The binder covered a largely hydrophobic surface of ThrH, the bifunctional phosphoserine phosphatase/homoserine phosphotransferase of Pseudomonas, where a β-strand and several helices lay within a rim of charged side chains. All structures and binding effects described here were computed, and none was tested by experiment.

Target sequence: MPNSKKLACIDLEGVLIPELWPKIAALTGIRALATTTREVSDYDALMCQRIALLREHGLTLSAVQHLVETVQPFPDSAAFLRTLAAKGYEVILISDCFRELAAPMLRSLGSPAIACHRLLTDCEGFISGCDYFPRRGKEAHVEHALARGLHVVAVGDAFNDVAMLRQPRVLDQSIPGDIGSRAGYASSPKSWRDFERGDMSLGAVRHEVRRQARRLYQSSEPSH

Starting 64-residue minibinder: MTDDDFRIRLERISDPDKGDRKFVKITDPDGNTIIVVAPADESVSDLLAFAAIFLLRHGDFRDE

Modelled complex:
């Protein structure tokens, strides 16, 4: 457990790097590898399909790893992580990715701490199974930090899942007012208007986001 | 400033068990989203710094 008062829990795919399986599908030419949990909700069934496809095409884990070495993190992802550290945050990545596939990008990001899944291989080097990080383990990690009163900021789907598990499906709605009928939610602001009453207008929020992006970009331009 | 290229939502959420929180949701022009959640006492300026990586992918903010 880090001793930092501030913790940043950051999802990897879609935040710091592209989603890997669509990239693997493109790099291999095996279109079926691009199928996601939006289409197949049973993640283990989806992984079994991917493992079978890779084996049928003679692709070992090492071969797939060489292909994904061509995938780059989004621009400035490494500088973003360095900026968080400079602001006093301890960073942990929490992701449904597999460490063995994300490893090249994790190295280029400075090898941050990560909680994620592992792949198993057989003696011929083919992917043979998965060792999943327990779903409760990801959520419990964040919930434990919050319950201890740590200053936790979450970015991406991992913390969104925690928020959604503790909230009704209201976070999926485009109009927050629909949740105002619930007693727990009626006691606090849930809309842009309510939030702006005490803090910032929407225009000021957009201006501040642009200003912070410029600061991050300037700090991310290393000597080449 | 190209405000129409991004949609930004800020909300404050009360949770009787875990306390008050803020979050920001940013949707880029392609429909991709990022969500940042922080304690309610987090400054909006710092909250938005976490979301800024999303904007750096769209070079408009690099030219300033």
């Amino acid at each position: 457990m880090p001793n930092s008062k501030k913790l940043a829990c950051i999802d990897l795919e879609g935040v710091l790097i592209p989603e890997l399986w669509p990239k693997i599908a493109a790099l291999t030419g095996i279109r079926a590898l691009a199928t996601t949990t939006r289409e197949v909700s049973d993640y283990d069934a989806l992984m079994c399909q991917r493992i079978a496809l890779l084996r049928e095409h003679g692709l070992t884990l090492s071969a797939v790893q060489h292909l994904v070495e061509t995938v780059q993190p989004f621009p400035d992802s490494a500088a973003f992580l360095r900026t968080l550290a400079a602001k006093g945050y301890e960073v942990i990545l929490i992701s449904d990715c597999f460490r063995e596939l994300a490893a090249p990008m994790l190295r280029s990001l400075g090898s941050p701490a990560i909680a994620c899944h592992r792949l198993l291989t057989d003696c011929e080097g083919f992917i043979s199974g998965c060792d999943y990080f327990p779903r409760r383990g990801k959520e419990a990690h964040v919930e434990h930090a919050l319950a201890r009163g740590l200053h936790v900021v979450a970015v991406g789907d991992a913390f969104n899942d925690v928020a959604m598990l503790r909230q009704p499906r209201v976070l999926d709605q485009s109009i927050p007012g629909d949740i105002g009928s619930r007693a727990g939610y009626a006691s606090s602001p849930k809309s842009w208007r309510d939030f702006e009453r005490g803090d910032m207008s929407l225009g000021a929020v957009r201006h501040e986001v642009r200003r912070q992006a410029r600061r991050l970009y300037q700090s991310s331009e290393p000597s080449h | 400033m190209t405000d129409d290229d991004f949609r930004i939502r800020l909300e404050r959420i009360s949770d009787p068990d875990k306390g008050d929180r803020k979050f920001v949701k940013i949707t880029d022009p392609d429909g991709n989203t990022i969500i940042v959640v922080a304690p309610a006492d987090e400054s909006v300026s710092d909250l938005l710094a976490f979301a800024a990586i999303f904007l750096l992918r769209h070079g408009d903010f690099r030219d300033e």

At the start, Ile35 and Val37 in the binder's third strand formed backbone hydrogen bonds with target Gly156 and Ala154. The binder's helix lay against target residues including Phe80, Leu84 and Val209, and its first strand reached target Phe195 and Val205. Each round altered the parent sequence, meaning the best design so far, and only an improvement replaced it.

Round 1 made the third-strand swap I34L, and predicted affinity was essentially unchanged. Leucine lay against target Val15 and Val155 as isoleucine had, suggesting that either branching pattern suited this patch. Binder Arg62 lost its salt bridge to target Asp76, and Ile34 stayed.

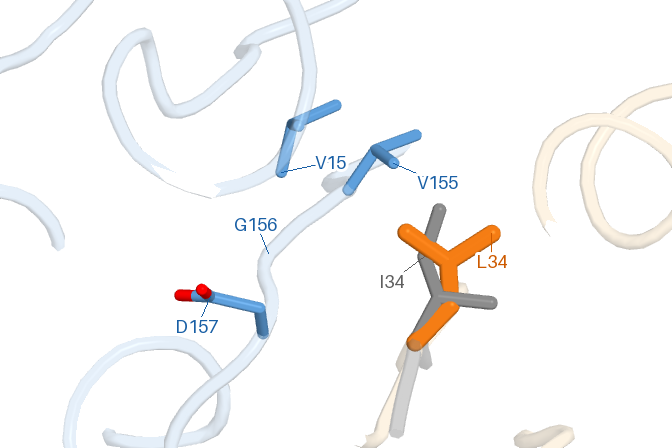
I34L is shown with the old side chain in gray, the new one in orange, and target Val15, Val155, Gly156 and Asp157 in blue. These views use one predicted model apiece and draw its polar contacts as dashes; only those that persist from model to model count as bonds in the text.

In round 2, the helix swap F50M was computed to be neutral. Methionine retained the ring's contacts with target Leu84, Tyr89 and Val153 and added Phe80, so a flexible hydrophobic chain could apparently stand in for an aromatic one.

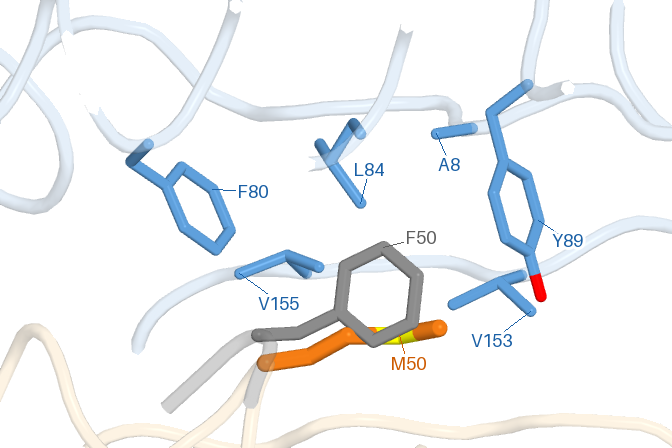
F50M is shown among target Phe80, Leu84, Tyr89 and Val153.

Round 3 placed E11D in the first strand and outperformed the parent sequence in silico. Glutamate had rested on target Pro176, whereas the shorter aspartate only grazed Ala186 and Phe195, and binder Val44 gained contact with target Glu196. These small changes did not clearly explain the gain. E11D was carried forward.

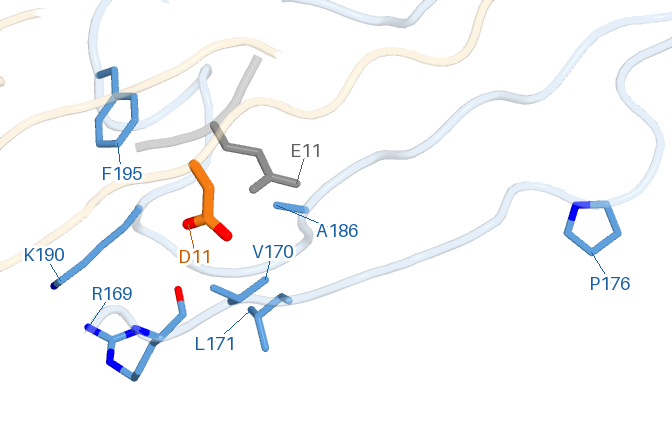
E11D is shown with target Pro176, Ala186 and Phe195.

Round 4 combined I53L and L56V in the helix, and predicted affinity was lower. Leu53 still met target Asp76 and Phe80, while Val56 kept target Asp76, Ala213 and Tyr217 and added Leu216. The binder shifted, and its Asp60 lost a backbone hydrogen bond to target Arg210. Valine's weak helix propensity may have contributed, but neither swap was isolated.

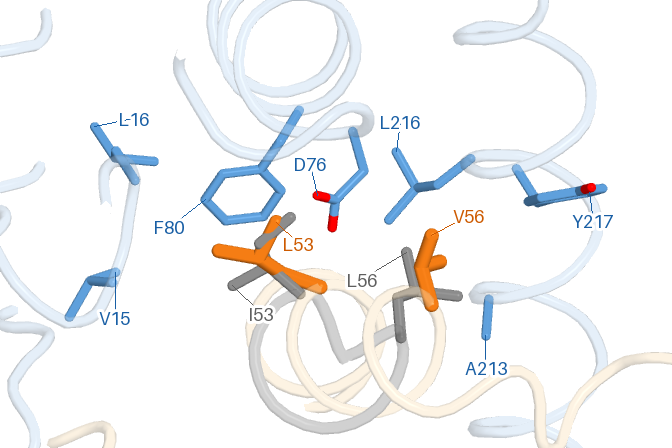
I53L and L56V are shown with target Asp76, Phe80, Ala213, Leu216 and Tyr217.

In round 5, E42T in the loop before the helix performed on a par with the parent sequence in silico. Glutamate had hydrogen-bonded to target Tyr89 and His151, and threonine kept only the His151 bond. A new bond from binder Asp41 to that histidine may have compensated.

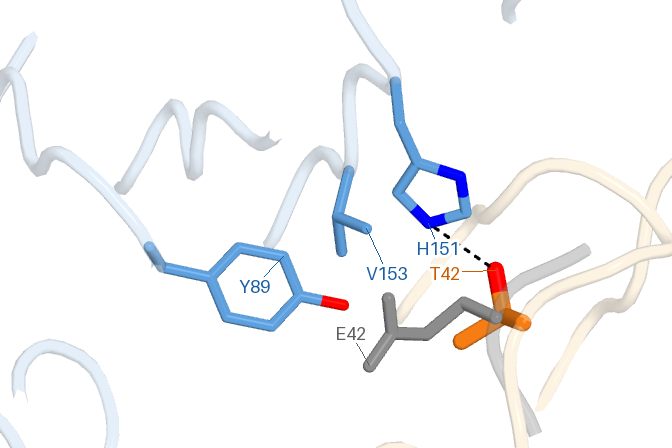
E42T is shown beside target Tyr89, His151 and Val153.

The helix swap R57K, in round 6, was computed to be unfavorable. Lysine preserved both the hydrogen bond to the backbone of target Gly14 and the contact with Phe74, but the binder moved and its Leu56 left target Ala213. Arginine's flat guanidinium group may have fitted better, although the local contacts did not distinguish the two.

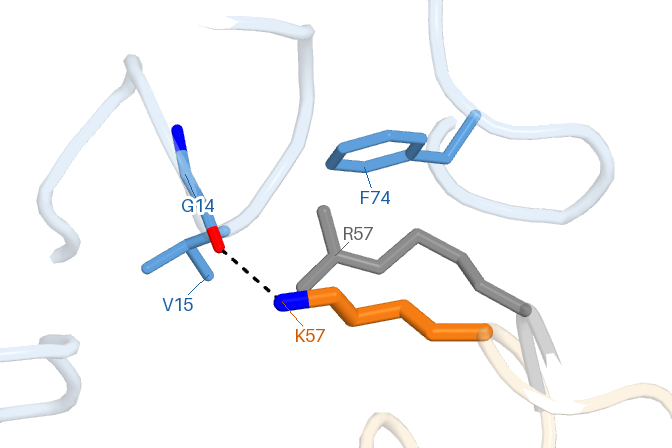
R57K is shown with target Gly14, Val15 and Phe74.

Round 7 paired A38L in the third strand with I53A in the helix, and predicted affinity was far lower. Ala38 had lightly touched target Val152 and Val153, and Ile53 had rested against target Asp76 and Phe80. The variant could not be placed reliably on the target, so crowding by leucine and a cavity left by alanine remained conjectures.

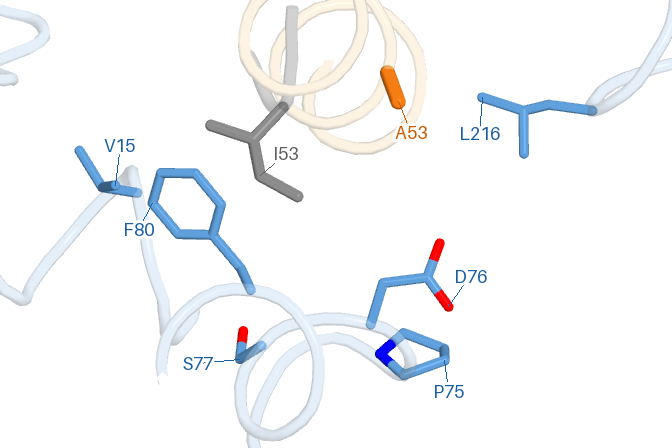
I53A is shown with target Val15, Asp76, Ser77 and Phe80.

With I8V in the first strand, round 8 underperformed in silico. Valine still touched target Val205, but the binder shifted, separating its Val44 from target Glu196 and breaking the salt bridge from its Arg62 to target Asp76. Isoleucine's extra carbon may have helped seat the strand.

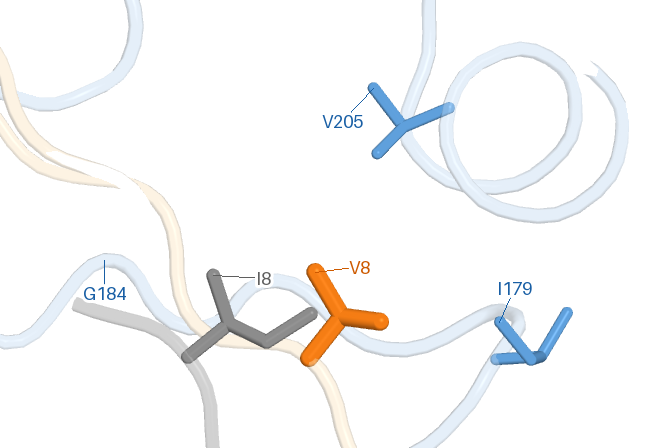
I8V is shown with target Ile179, Gly184 and Val205.

Round 9 introduced K22D in the second strand, a swap computed to be strongly unfavorable. Lysine had lain against target Phe195, and no dependable binding arrangement emerged with aspartate. Losing the long aliphatic stem, reversing the charge or weakening the strand could each have been responsible.

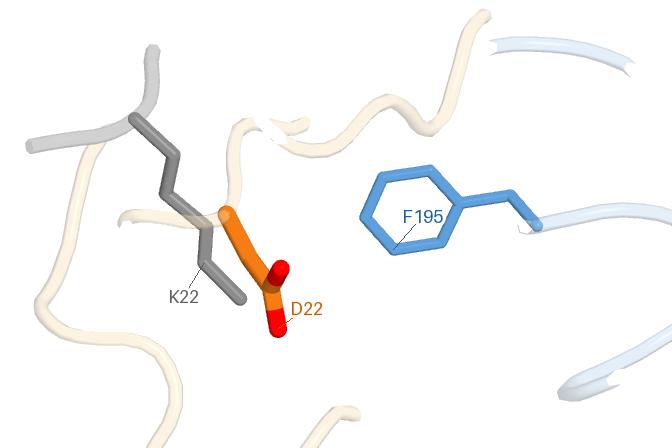
K22D is shown beside target Phe195.

Round 10 joined V37L in the third strand to A49F in the helix, and predicted affinity was higher. Leu37 kept the backbone bond to target Ala154 but lost contact with Met164. Whereas Ala49 had reached only target Gln212, phenylalanine also reached Phe80, Thr83, Lys87 and Leu216. The ring plausibly filled space between two target helices, although its effect could not be separated from that of V37L. Both swaps entered the parent sequence.

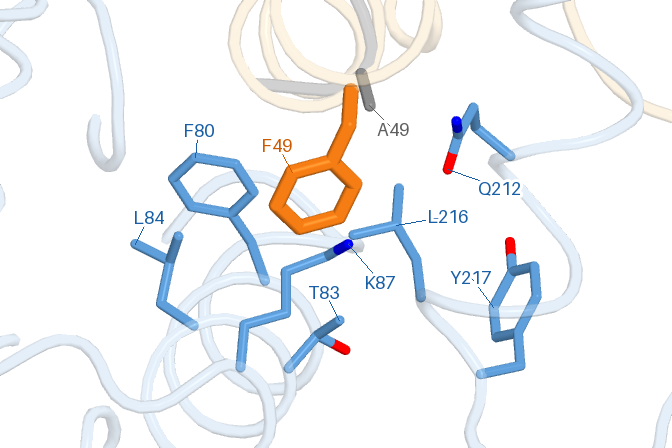
A49F is shown among target Phe80, Thr83, Lys87, Gln212 and Leu216.

In round 11, F6T in a loop and I8Q in the first strand severely underperformed in silico. Both original residues had covered target Leu202, and Ile8 had also covered Val205. Thr6 merely brushed target Ala147, Gln8 found no stable partner, and the displaced binder paired its Lys25 backbone with target Leu171 and Gln173. Together, the polar replacements probably removed a hydrophobic anchor.

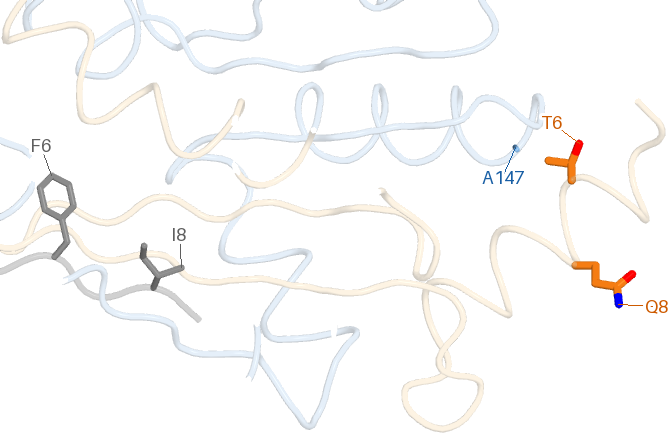
F6T and I8Q are shown with target Ala147, with the old binder superimposed on the new pose.

Round 12 tested I13D and P16A, which left predicted affinity about the same. In the first strand, Ile13 had skimmed target Arg169 and Leu171, whereas aspartate formed a salt bridge with target Arg166. Binder loop position 16 had no lasting contact in either form. The new charge pair may have been offset by binder Phe6 leaving target Leu202.

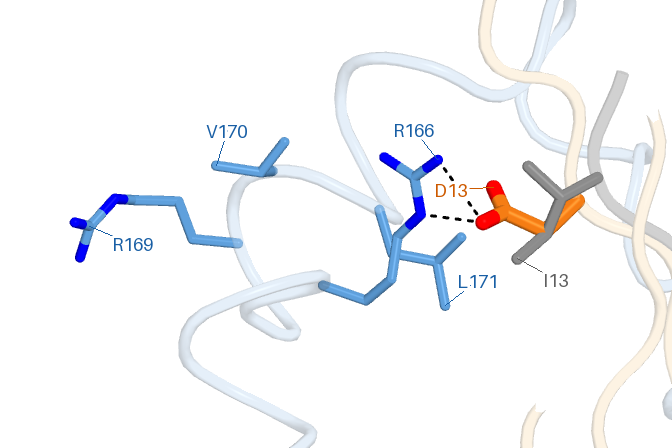
I13D is shown with target Arg166, Arg169, Val170 and Leu171.

The helix swap A52S, in round 13, was computed to be favorable. Serine, like alanine, made only glancing contact with target Val209, so the added hydroxyl had no evident local role. The benefit may have come from a shift that brought binder Lys18 to target Gln167, binder Ile35 to target Phe159, and binder Thr33 into a hydrogen bond with the backbone of target Asp157. A52S was retained.

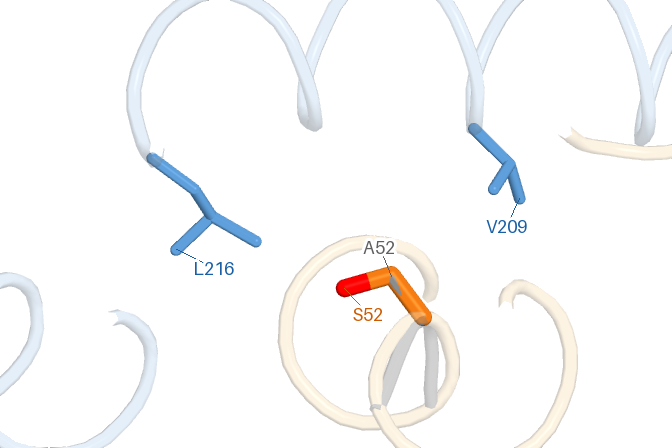
A52S is shown with target Val209 and Leu216.

Round 14 combined D17R in a loop with K22L in the second strand, and predicted affinity was lower. Neither position steadily touched the target in this parent sequence, and only Leu22 gained a partner, target Trp192. That hydrophobic contact apparently did not repay losses elsewhere, including the bond from binder Thr33 to target Asp157.

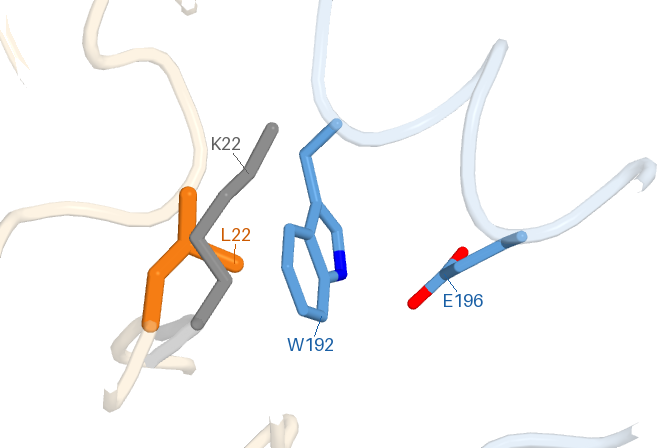
K22L is shown with target Trp192 and Glu196.

In round 15, V44L near the start of the helix underperformed in silico. Valine had nestled against target Trp192, Phe195 and Glu196, but leucine only grazed Met200 as the binder shifted. The longer side chain probably fitted this aromatic patch poorly.

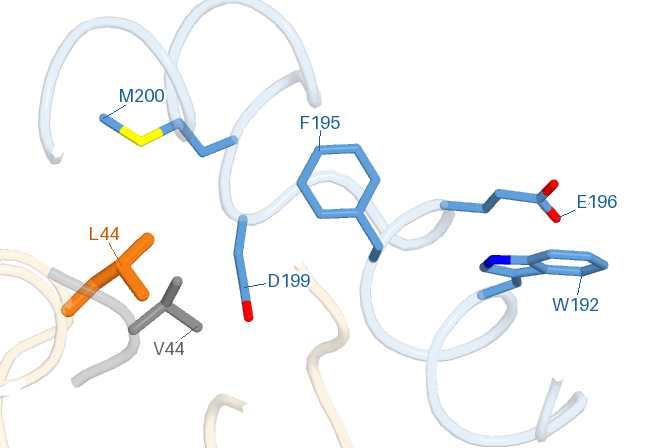
V44L is shown with target Trp192, Phe195, Glu196 and Met200.

Round 16 made F61Y in the C-terminal loop and was computed to be neutral. Phenylalanine had covered target Leu202, Val205, Arg206 and Val209. Tyrosine moved to target Ala213, Arg214 and Tyr217, forming hydrogen bonds that included target Asp76 and the backbone of Pro75. One set of interactions seemingly balanced the other, and Phe61 stayed.

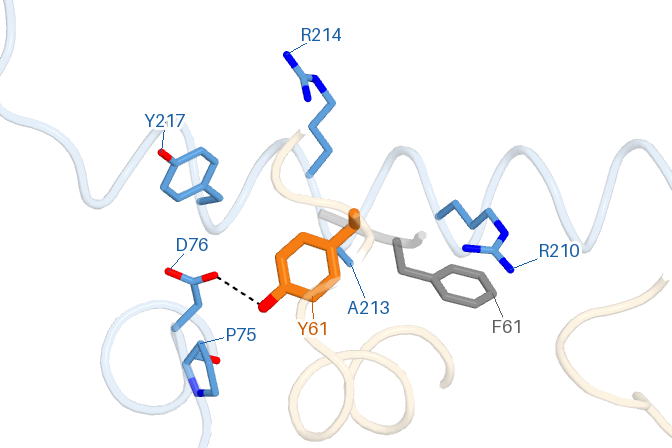
F61Y is shown with target Pro75, Asp76, Arg214 and Tyr217, with the old binder superimposed on the new pose.

In round 17, F23Y in the second strand accompanied L56V in the helix, and predicted affinity was much lower. Neither ring at binder position 23 held a target contact. Val56 kept target Asp76 and Ala213 but lost Val209, suggesting that leucine's reach mattered. Round 4 pointed the same way, although L56V was never tested alone.

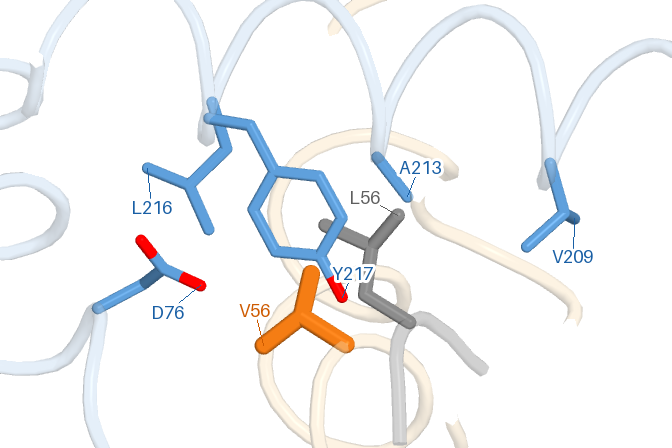
L56V is shown with target Asp76, Val209 and Ala213.

Round 18 introduced R57I in the helix and markedly underperformed in silico. Isoleucine kept contact with target Phe74 and added Val15, but its nonpolar side chain could not hydrogen-bond to the Gly14 backbone. Given the smaller penalty for lysine, both that bond and arginine's particular shape appeared to matter.

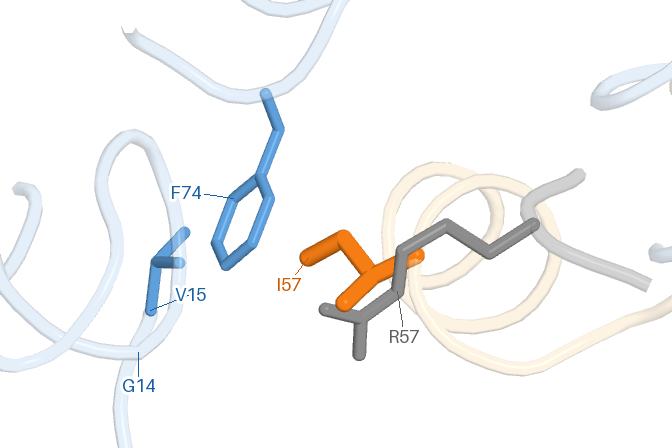
R57I is shown with target Gly14, Val15 and Phe74.

The best design overall came from round 13 and carried E11D, V37L, A49F and A52S. Its predicted affinity was far higher than that of the starting design, and its interface was modeled with confidence.

Final sequence: MTDDDFRIRLDRISDPDKGDRKFVKITDPDGNTIIVLAPADESVSDLLFFASIFLLRHGDFRDE

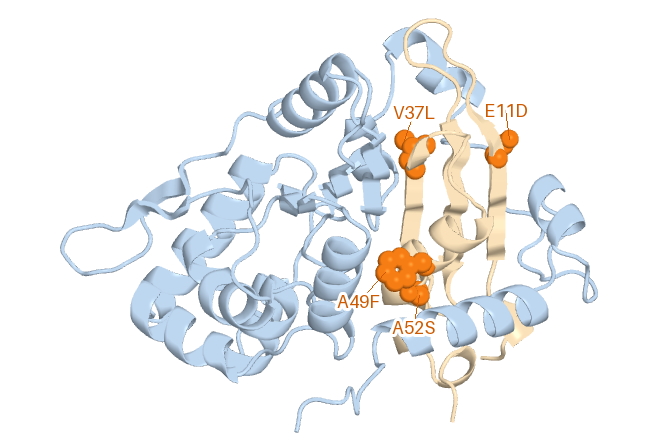
The whole final complex is shown with the target in pale blue, the binder in pale orange, and the side chains changed by E11D, V37L, A49F and A52S as orange spheres.

The predictions favored a binder that paired the backbone of its positions 35 and 37 with target Gly156 and Ala154 and laid a hydrophobic helix face alongside. On that face, Phe49, gained together with Leu37, bridged target Phe80 and Leu216, supported by binder Phe50, Ile53 and Leu56. A compact valine at binder position 44 suited target Trp192 and Phe195, and arginine at 57 suited target Gly14 and Phe74. Binder Phe6 and Ile8 supplied nonpolar cover around target Leu202 and Val205. Aspartate at 11 and serine at 52 were also preferred, for reasons their own contacts left unclear.

Binder positions 34 and 50 tolerated another hydrophobic residue, 42 accepted threonine, and 61 accepted tyrosine. The predictions argued against shortening Ile8, enlarging Val44, placing aspartate at 22, or exchanging Arg57 for lysine or isoleucine. With less certainty, because the swaps came in pairs, they also disfavored polar residues at 6 and 8, leucine at 22 or 38, leucine or alanine at 53, and valine at 56.